Nanobody variants against a Pseudobdellovibrionaceae helix-turn-helix regulator

The target is a helix-turn-helix transcriptional regulator from a Pseudobdellovibrionaceae bacterium.

Target sequence: MESILGSYLKQKRAVIGLSQSEVASHLGYSTAQYISNFERGVCQPSMKILARLAKLYKLNIDEFFDVVVEQQKQEIASYLYPKNKRKRSR

Starting nanobody, numbered sequentially along the chain: QVQLVESGGGLVQAGGSLRLSCAASGITFSKFSMGWYRQAPGKERELVAGILKGGSFSYYADSVKGRFTISRDNAKNTVYLQMNSLKPEDTAVYYCAAFNYPPRYKDYWGQGTQVTVSS

The two are predicted to dock like this:
């Protein structure tokens, strides 16, 4: 499952016209790697970072709330429902 | 009364196309994000696609990316799923869902429409 939140953040960053490095700088990060990781779904921003991104990207809060909830529902489901769909073999 | 009514399901050969529709009533449609989910026999219900209330962002399960397209028409209170290049593994009951967080903390669901893809 591609990250819903990661893809949304990438699209909104592009709309506002900021590079990953510029966003990293605004958040106090020394490298753009954290922003890249958020957008690829390697890790999720903390709630405090999400709030700062919402301000920086001038996000519609109602829309953003829906995205965050949908991402959390999918993530919770992936950990709580036993399955072998974590395709590692073969 | 909130109602979501799916239509457009049916039997189709592999490689074929179907277009699902979901007509919504009892909600201010433009304030709701919409989604399609599916459940095959003996499997968990899974996300297929979603489209946010603003209409400018859509997202897809990896298994359908490039083949399915979600869209919405706020004038008709309807969300669509265009399904192309259908495969037997797409066989499932397809459910429409509506959500609007934070003022509402529950999803609304339709009854589902069967899609069967034969080889």
């Amino acid at each position: 499952m591609e990250s819903i939140l990661g893809s949304y953040l990438k699209q909104k960053r592009a709309v506002i016209g900021l590079s990953q490095s510029e966003v990293a700088s605004h958040l106090g990060y020394s490298t753009a790697q954290y922003i890249s990781n958020f957008e690829r779904g390697v890790c999720q921003p903390s709630m405090k970072i999400l709030a700062r991104l919402a301000k920086l990207y001038k996000l519609n809060i109602d829309e953003f709330f829906d995205v965050v909830v949908e991402q959390q529902k999918q993530e919770i489901a992936s950990y709580l429902y036993p399955k072998n769909k974590r395709k590692r073999s073969r | 009364q909130v109602q979501l009514v799916e239509s457009g399901g049916g039997l189709v050969q592999a490689g074929g196309s179907l277009r699902l529709s979901c007509a919504a009533s009892g909600i201010t449609f433009s304030k709701f994000s919409m989604g399609w989910y599916r459940q095959a026999p003996g499997k968990e219900r899974e996300l297929v696609a979603g489209i946010l209330k603003g209409g400018s962002f859509s997202y897809y399960a990896d298994s359908v990316k490039g083949r399915f397209t979600i869209s919405r028409d706020n004038a008709k209170n309807t969300v669509y799923l265009q399904m192309n290049s259908l495969k037997p593994e797409d066989t499932a009951v397809y459910y429409c869902a509506a959500f609007n967080y934070p003022p509402r903390y529950k999803d609304y669901w339709g009854q589902g429409t069967q899609v069967t893809v034969s080889s």

All structures and binding effects here are computed, not measured, and may be mistaken.

The first variant is p.Ser33Lys, in CDR1, where the serine hydrogen-bonds to target Asp66. Predicted binding is reduced, so the starting nanobody remains the best design so far. The variant cannot be placed reliably on the target. Lysine complements the aspartate's charge but may be too long for this site.

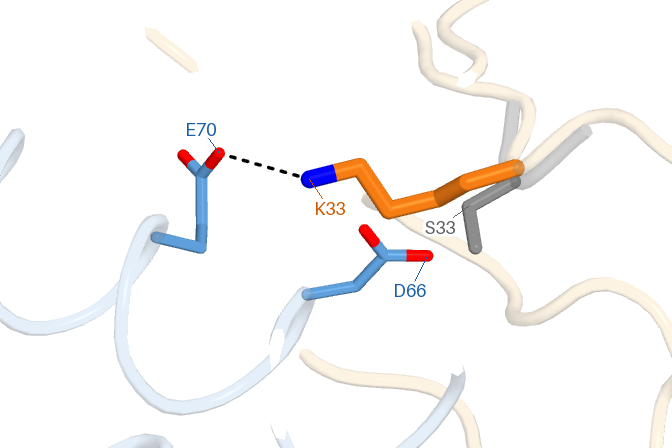
p.Ser33Lys beside target Asp66 and Glu70, with the old side chain gray, the new one orange and target residues blue. Dashes in these pictures mark polar contacts in a single prediction; the text follows the consensus of the predictions, so the two can differ.

In CDR2, p.Gly54Arg replaces a glycine that only grazes target Glu63. Predicted binding is greatly reduced, and no dependable pose emerges. Despite the acidic surroundings, the loop may need glycine's small size or backbone freedom.

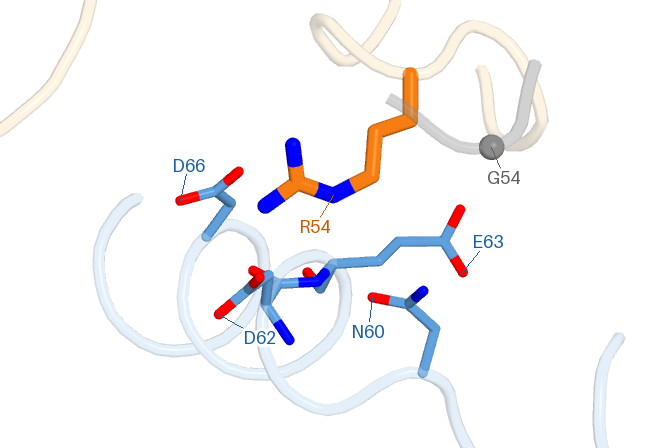
p.Gly54Arg near target Asp62, Glu63 and Asp66.

The replacement p.Tyr59Gln removes a CDR2 tyrosine that rests against target Ile4 and hydrogen-bonds to Glu70. It sharply reduces predicted binding and leaves the pose uncertain. Glutamine can form hydrogen bonds, but probably cannot match the ring's reach and packing surface.

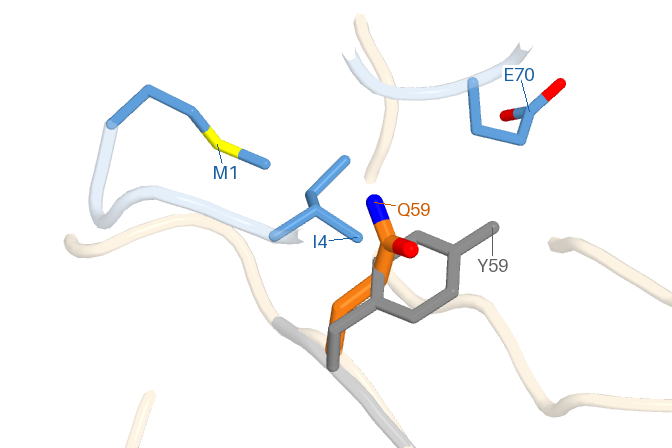
p.Tyr59Gln laid onto the earlier pose, with target Met1, Ile4 and Glu70.

In CDR3, p.Phe99Arg changes a ring lying against target Asp66 and Glu70. Predicted binding is essentially unchanged, and the replacement is not kept. Arginine forms salt bridges with both acids but sits near the target's positive Lys73. Binder Lys53 also loses its packing against target Asp62, and binder Tyr101 its backbone hydrogen bond to target Asp66. The gains and losses plausibly cancel.

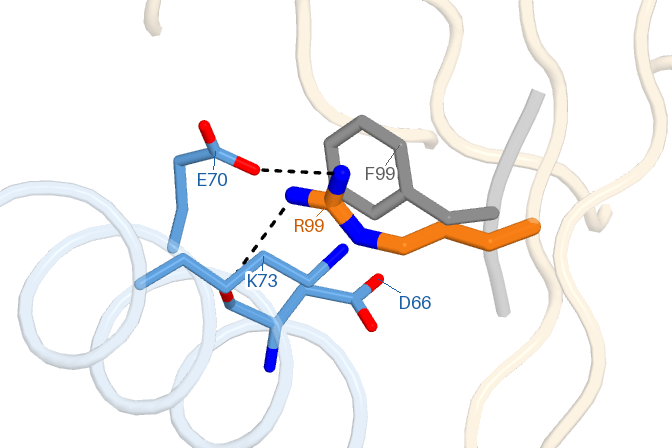
p.Phe99Arg among target Asp66, Glu70 and Lys73.

With p.Lys53Ser, serine replaces a CDR2 lysine that runs along target Asp62 and Glu63 and forms a salt bridge with Asp66. Predicted binding is strongly reduced. The new contacts are uncertain, but a short, neutral side chain presumably supplies neither the reach nor the charge that suits this acidic patch.

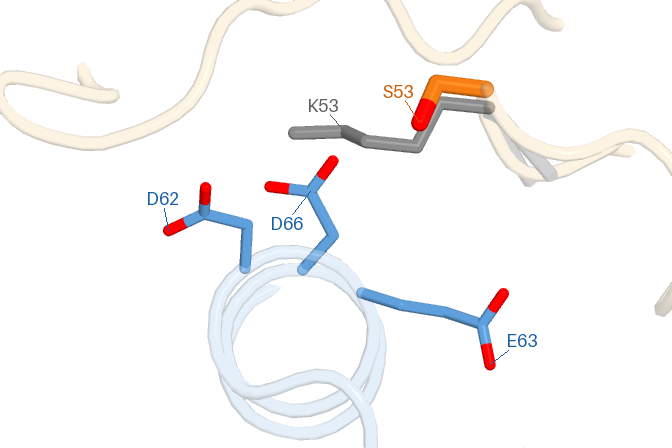
p.Lys53Ser with target Asp62, Glu63 and Asp66.

The variant p.Phe57Thr alters a CDR2 ring that sits against target Ser7 and Tyr8. The result is a large reduction in predicted binding, without a trustworthy pose. Threonine likely covers too little of this helix.

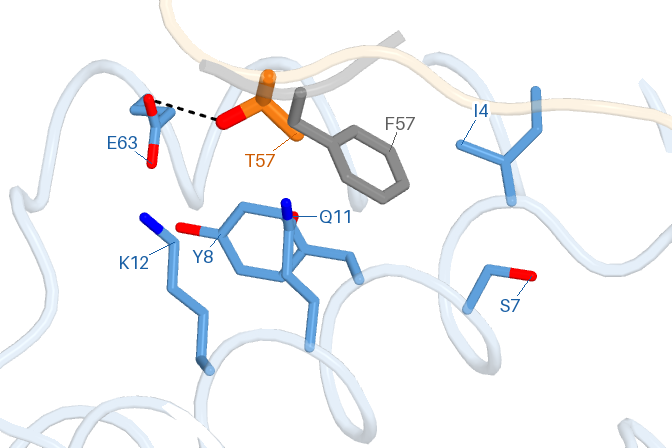
p.Phe57Thr near target Ser7, Tyr8 and Gln11.

At the same contact with target Ser7 and Tyr8, p.Phe57Val introduces a small hydrophobic side chain. Predicted binding is reduced relative to the starting design. No pose is well defined, but the outcome suggests that hydrophobicity alone cannot stand in for a broad ring.

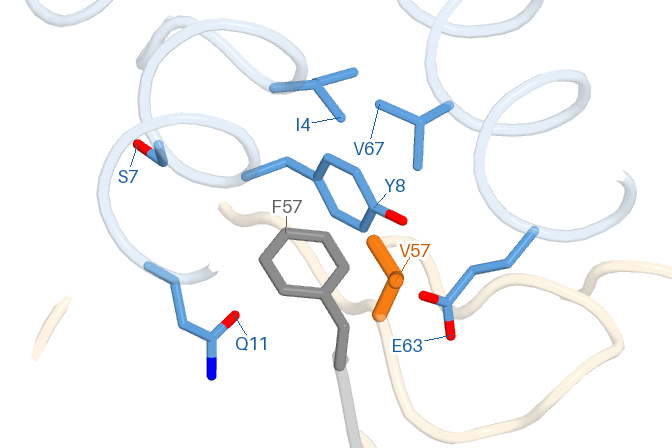
p.Phe57Val near target Ile4, Ser7 and Tyr8.

Next, p.Pro102Tyr replaces a CDR3 proline that touches target Phe65. Predicted binding is improved, and this variant becomes the best design so far. Tyrosine keeps the contact, while binder Asp107 loses its salt bridge to target Lys73. An aromatic ring may pack better against the target's phenylalanine, or removing proline may let the loop settle differently.

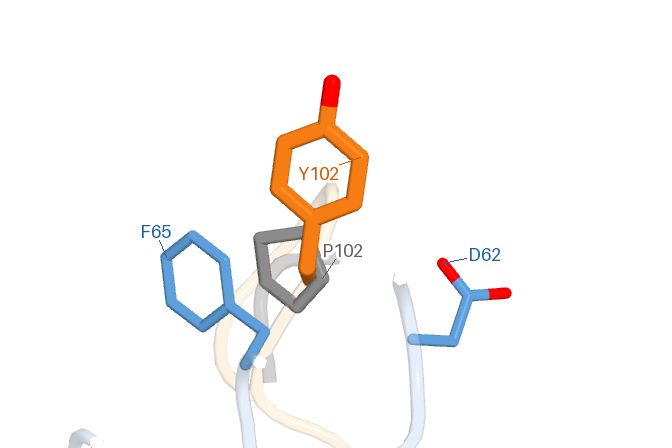
p.Pro102Tyr beside target Asp62 and Phe65.

With Tyr102 carried forward, p.Asn100Ile changes a CDR3 residue that only brushes target Asp66. Predicted binding is greatly reduced. Isoleucine makes no consistent target contact, and other contacts disappear: binder Lys53 with target Glu63, binder Phe57 with target Gln11, and the hydrogen bond from binder Tyr59 to target Glu70. The asparagine may therefore act indirectly, supporting a loop shape that seats the whole nanobody.

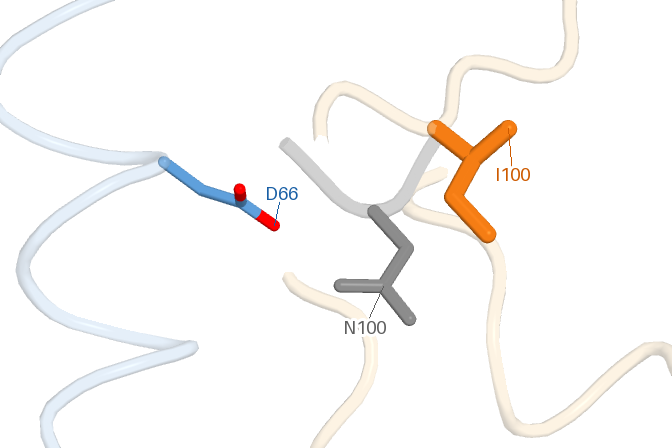
p.Asn100Ile beside target Asp66.

The replacement p.Phe57Asn puts a small amide in place of the ring, which now touches target Ser7, Tyr8 and Gln11. Predicted binding is sharply reduced, and the complex is poorly defined. As with threonine and valine, lost aromatic packing is a likely cause.

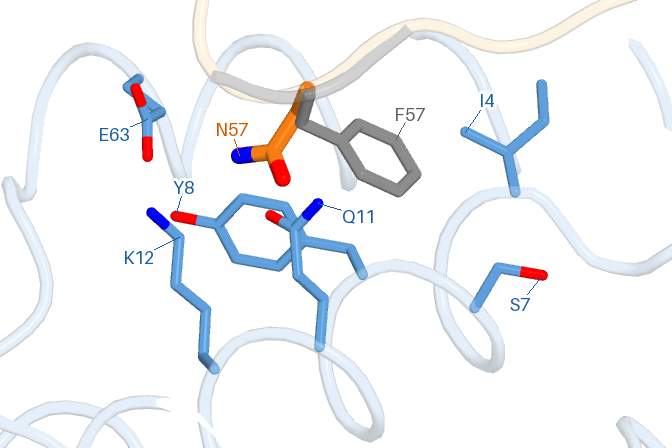
p.Phe57Asn laid onto the earlier pose, with target Ser7, Tyr8 and Gln11.

In p.Lys53His, histidine replaces the lysine that contacts target Asp62 and Glu63 and pairs with Asp66. This greatly reduces predicted binding, and no reliable placement is found. Histidine is shorter and mostly uncharged, so it probably shares serine's shortcomings here.

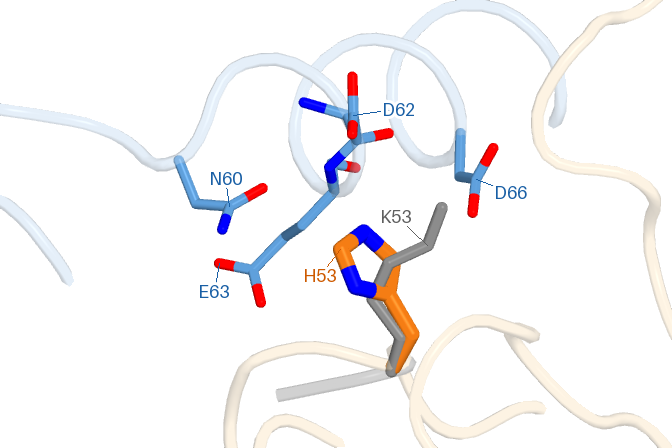
p.Lys53His laid onto the earlier pose, with target Asp62, Glu63 and Asp66.

The variant p.Leu52Arg changes a CDR2 leucine nestled against target Tyr8, Glu63 and Val67. Predicted binding is strongly reduced, with the pose left unresolved. Although a glutamate is nearby, the ring and the valine likely favor a compact nonpolar partner over a long charged one.

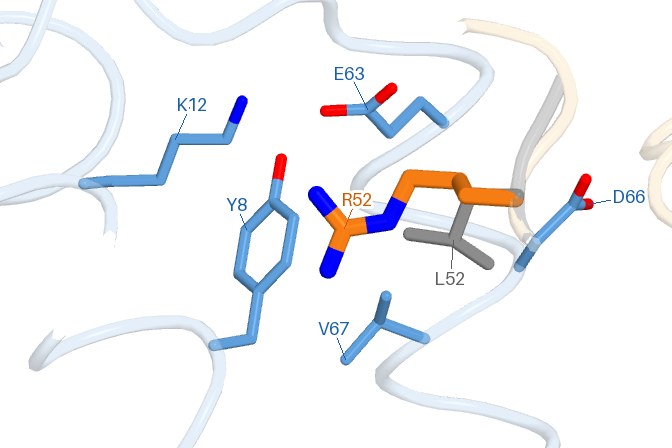
p.Leu52Arg laid onto the earlier pose, with target Tyr8, Glu63 and Val67.

In CDR3, p.Tyr101Trp enlarges a residue that lies across target Phe65, Asp66, Val69 and Glu70. The tyrosine also hydrogen-bonds to target Glu70 and Lys73 and, through its backbone, to Asp66. Predicted binding is reduced. Tryptophan retains only the backbone bond and the packing against Phe65 and Val69. Target Glu70 additionally loses its hydrogen bond from binder Tyr59 and its contact with binder Phe99. The tyrosine hydroxyl seems to help organize this polar region.

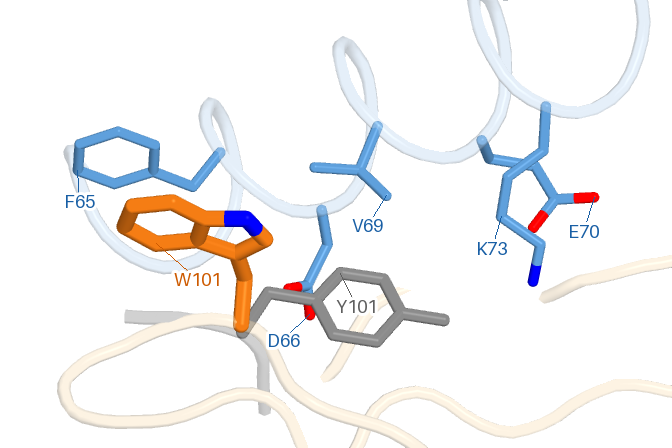
p.Tyr101Trp with target Phe65, Asp66, Val69, Glu70 and Lys73.

With p.Leu52Glu, an acid takes the leucine's place against target Tyr8, Glu63 and Val67. A large reduction in predicted binding follows, and the contacts cannot be assigned with confidence. Repulsion from target Glu63 may contribute, but since both charges fare poorly here, lost hydrophobic packing is the simpler explanation.

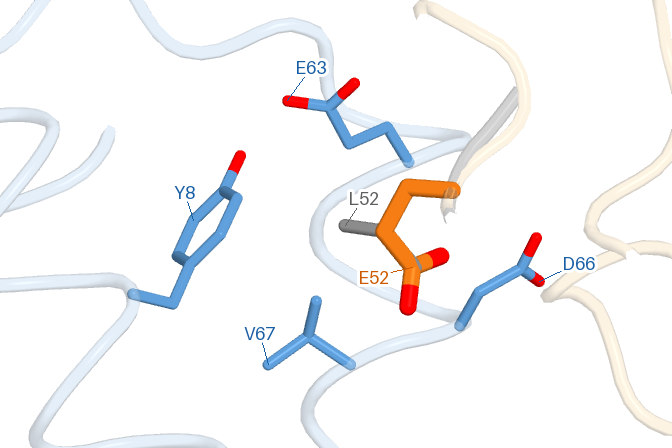
p.Leu52Glu laid onto the earlier pose, with target Tyr8, Glu63 and Val67.

The replacement p.Asp107Phe concerns a CDR3 aspartate that initially pairs with target Lys73 but has no stable target contact in the best design so far. Predicted binding is improved, and Phe107 is carried forward alongside Tyr102. The new ring only skims target Lys73, so the contacts do not explain the gain.

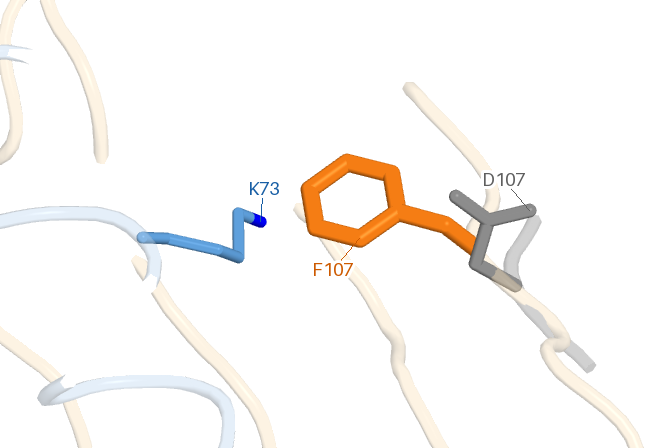
p.Asp107Phe beside target Lys73.

On this background, p.Tyr59Ile replaces the tyrosine that leans on target Ile4 and Glu70 and hydrogen-bonds to the latter. Predicted binding is greatly reduced, and no convincing pose appears. Isoleucine's side chain cannot form that bond, which may account for part of the loss.

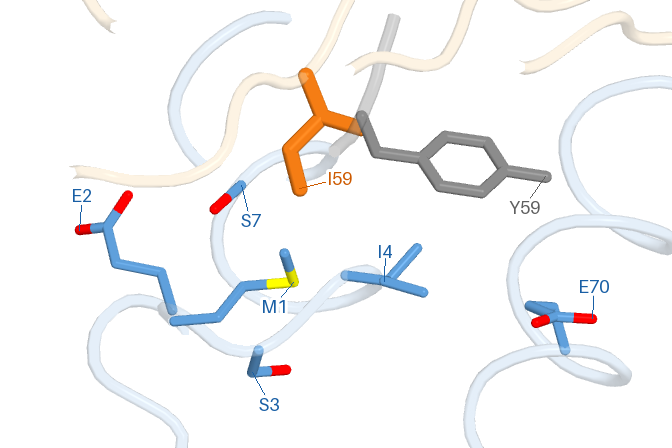
p.Tyr59Ile near target Glu2, Ile4 and Glu70.

The variant p.Tyr59Leu offers a differently branched side chain at the same contact with target Ile4 and Glu70. It sharply reduces predicted binding. The pose is again uncertain, and the missing ring and hydroxyl probably matter more than the branching.

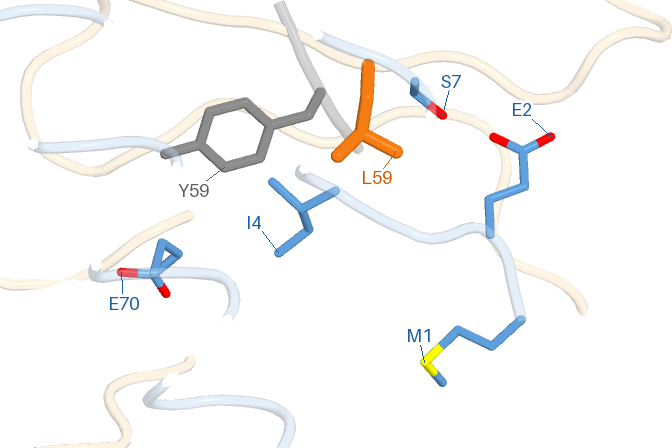
p.Tyr59Leu near target Ile4, Ser7 and Glu70.

In p.Tyr59Val, a still smaller residue replaces the tyrosine spanning target Ile4 and Glu70. Predicted binding is strongly reduced. Valine touches target Glu2 and Ile4 but no longer reaches Glu70, suggesting that packing near the target's N-terminus is not enough.

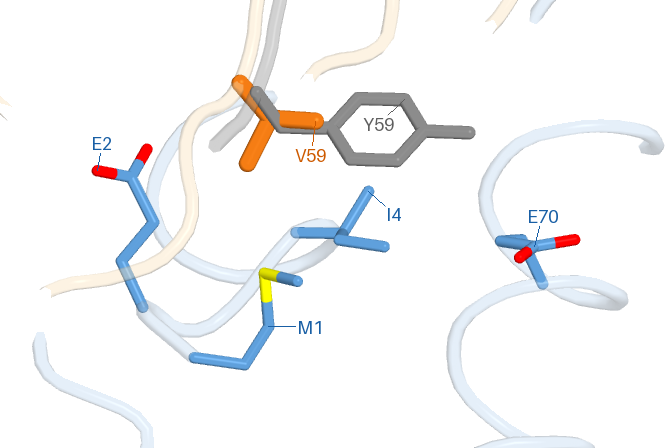
p.Tyr59Val with target Glu2, Ile4 and Glu70.

The replacement p.Phe57Tyr adds a hydroxyl to the ring against target Ser7, Tyr8 and Gln11. Predicted binding is reduced. Tyrosine preserves that packing and adds hydrogen bonds to the backbone of target Ile4 and Tyr8, while binder Glu44 gains a salt bridge to target Lys85. However, binder Tyr59 loses both its packing and its hydrogen bond with target Glu70. Accommodating the hydroxyl may shift the nanobody at a cost greater than the new bonds repay.

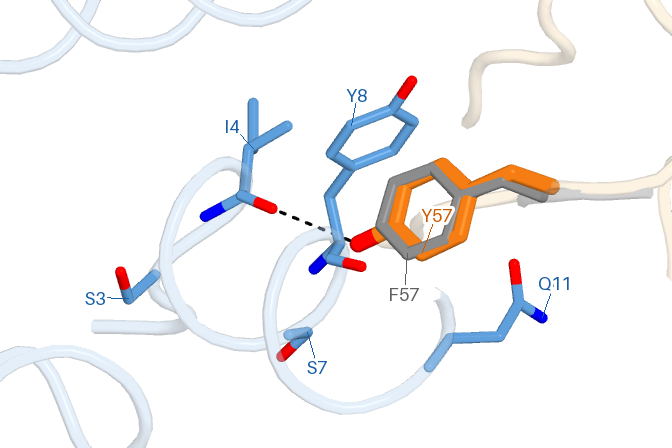
p.Phe57Tyr with target Ile4, Ser7, Tyr8 and Gln11.

The best design overall carries p.Pro102Tyr and p.Asp107Phe. Its predicted binding is greatly improved over the start, and its interface is modelled with moderate confidence.

Final sequence: QVQLVESGGGLVQAGGSLRLSCAASGITFSKFSMGWYRQAPGKERELVAGILKGGSFSYYADSVKGRFTISRDNAKNTVYLQMNSLKPEDTAVYYCAAFNYYPRYKFYWGQGTQVTVSS

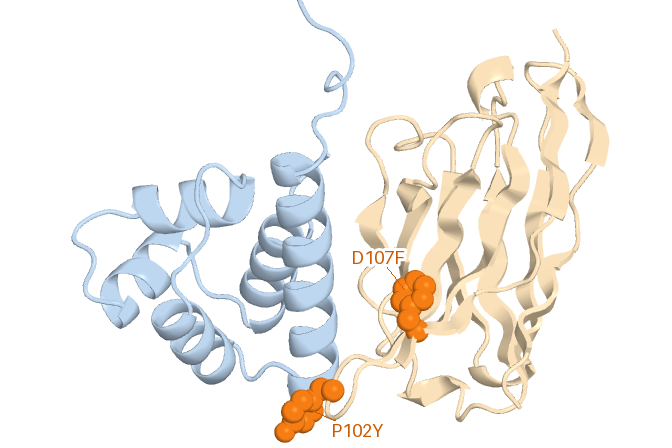
The final complex, with the target pale blue, the nanobody pale orange, and the side chains from p.Pro102Tyr and p.Asp107Phe as orange spheres.

The predictions favor a binder that covers this target's helices with aromatic rings and meets its acids with well-placed polar groups. In CDR2, that means nonpolar Leu52 against target Tyr8 and Val67, long and positive Lys53 at target Asp66, Phe57 over target Ser7 and Tyr8, and Tyr59 linking target Ile4 and Glu70. In CDR3, they favor Tyr101, with its hydroxyl at target Glu70 and Lys73, and Tyr102 against target Phe65. Phenylalanine is preferred to aspartate at binder position 107 for unclear reasons, while position 99 accepts phenylalanine or arginine.

The predictions disfavor long positive side chains in place of binder Ser33 or Gly54, even with target acids close by. They also argue against charging binder position 52, shrinking the rings at 57 and 59, or exchanging Asn100 for isoleucine. Even conservative aromatic replacements at 57 and 101 reduce predicted binding, and both coincide with loss of the hydrogen bond between binder Tyr59 and target Glu70, a contact that appears worth preserving.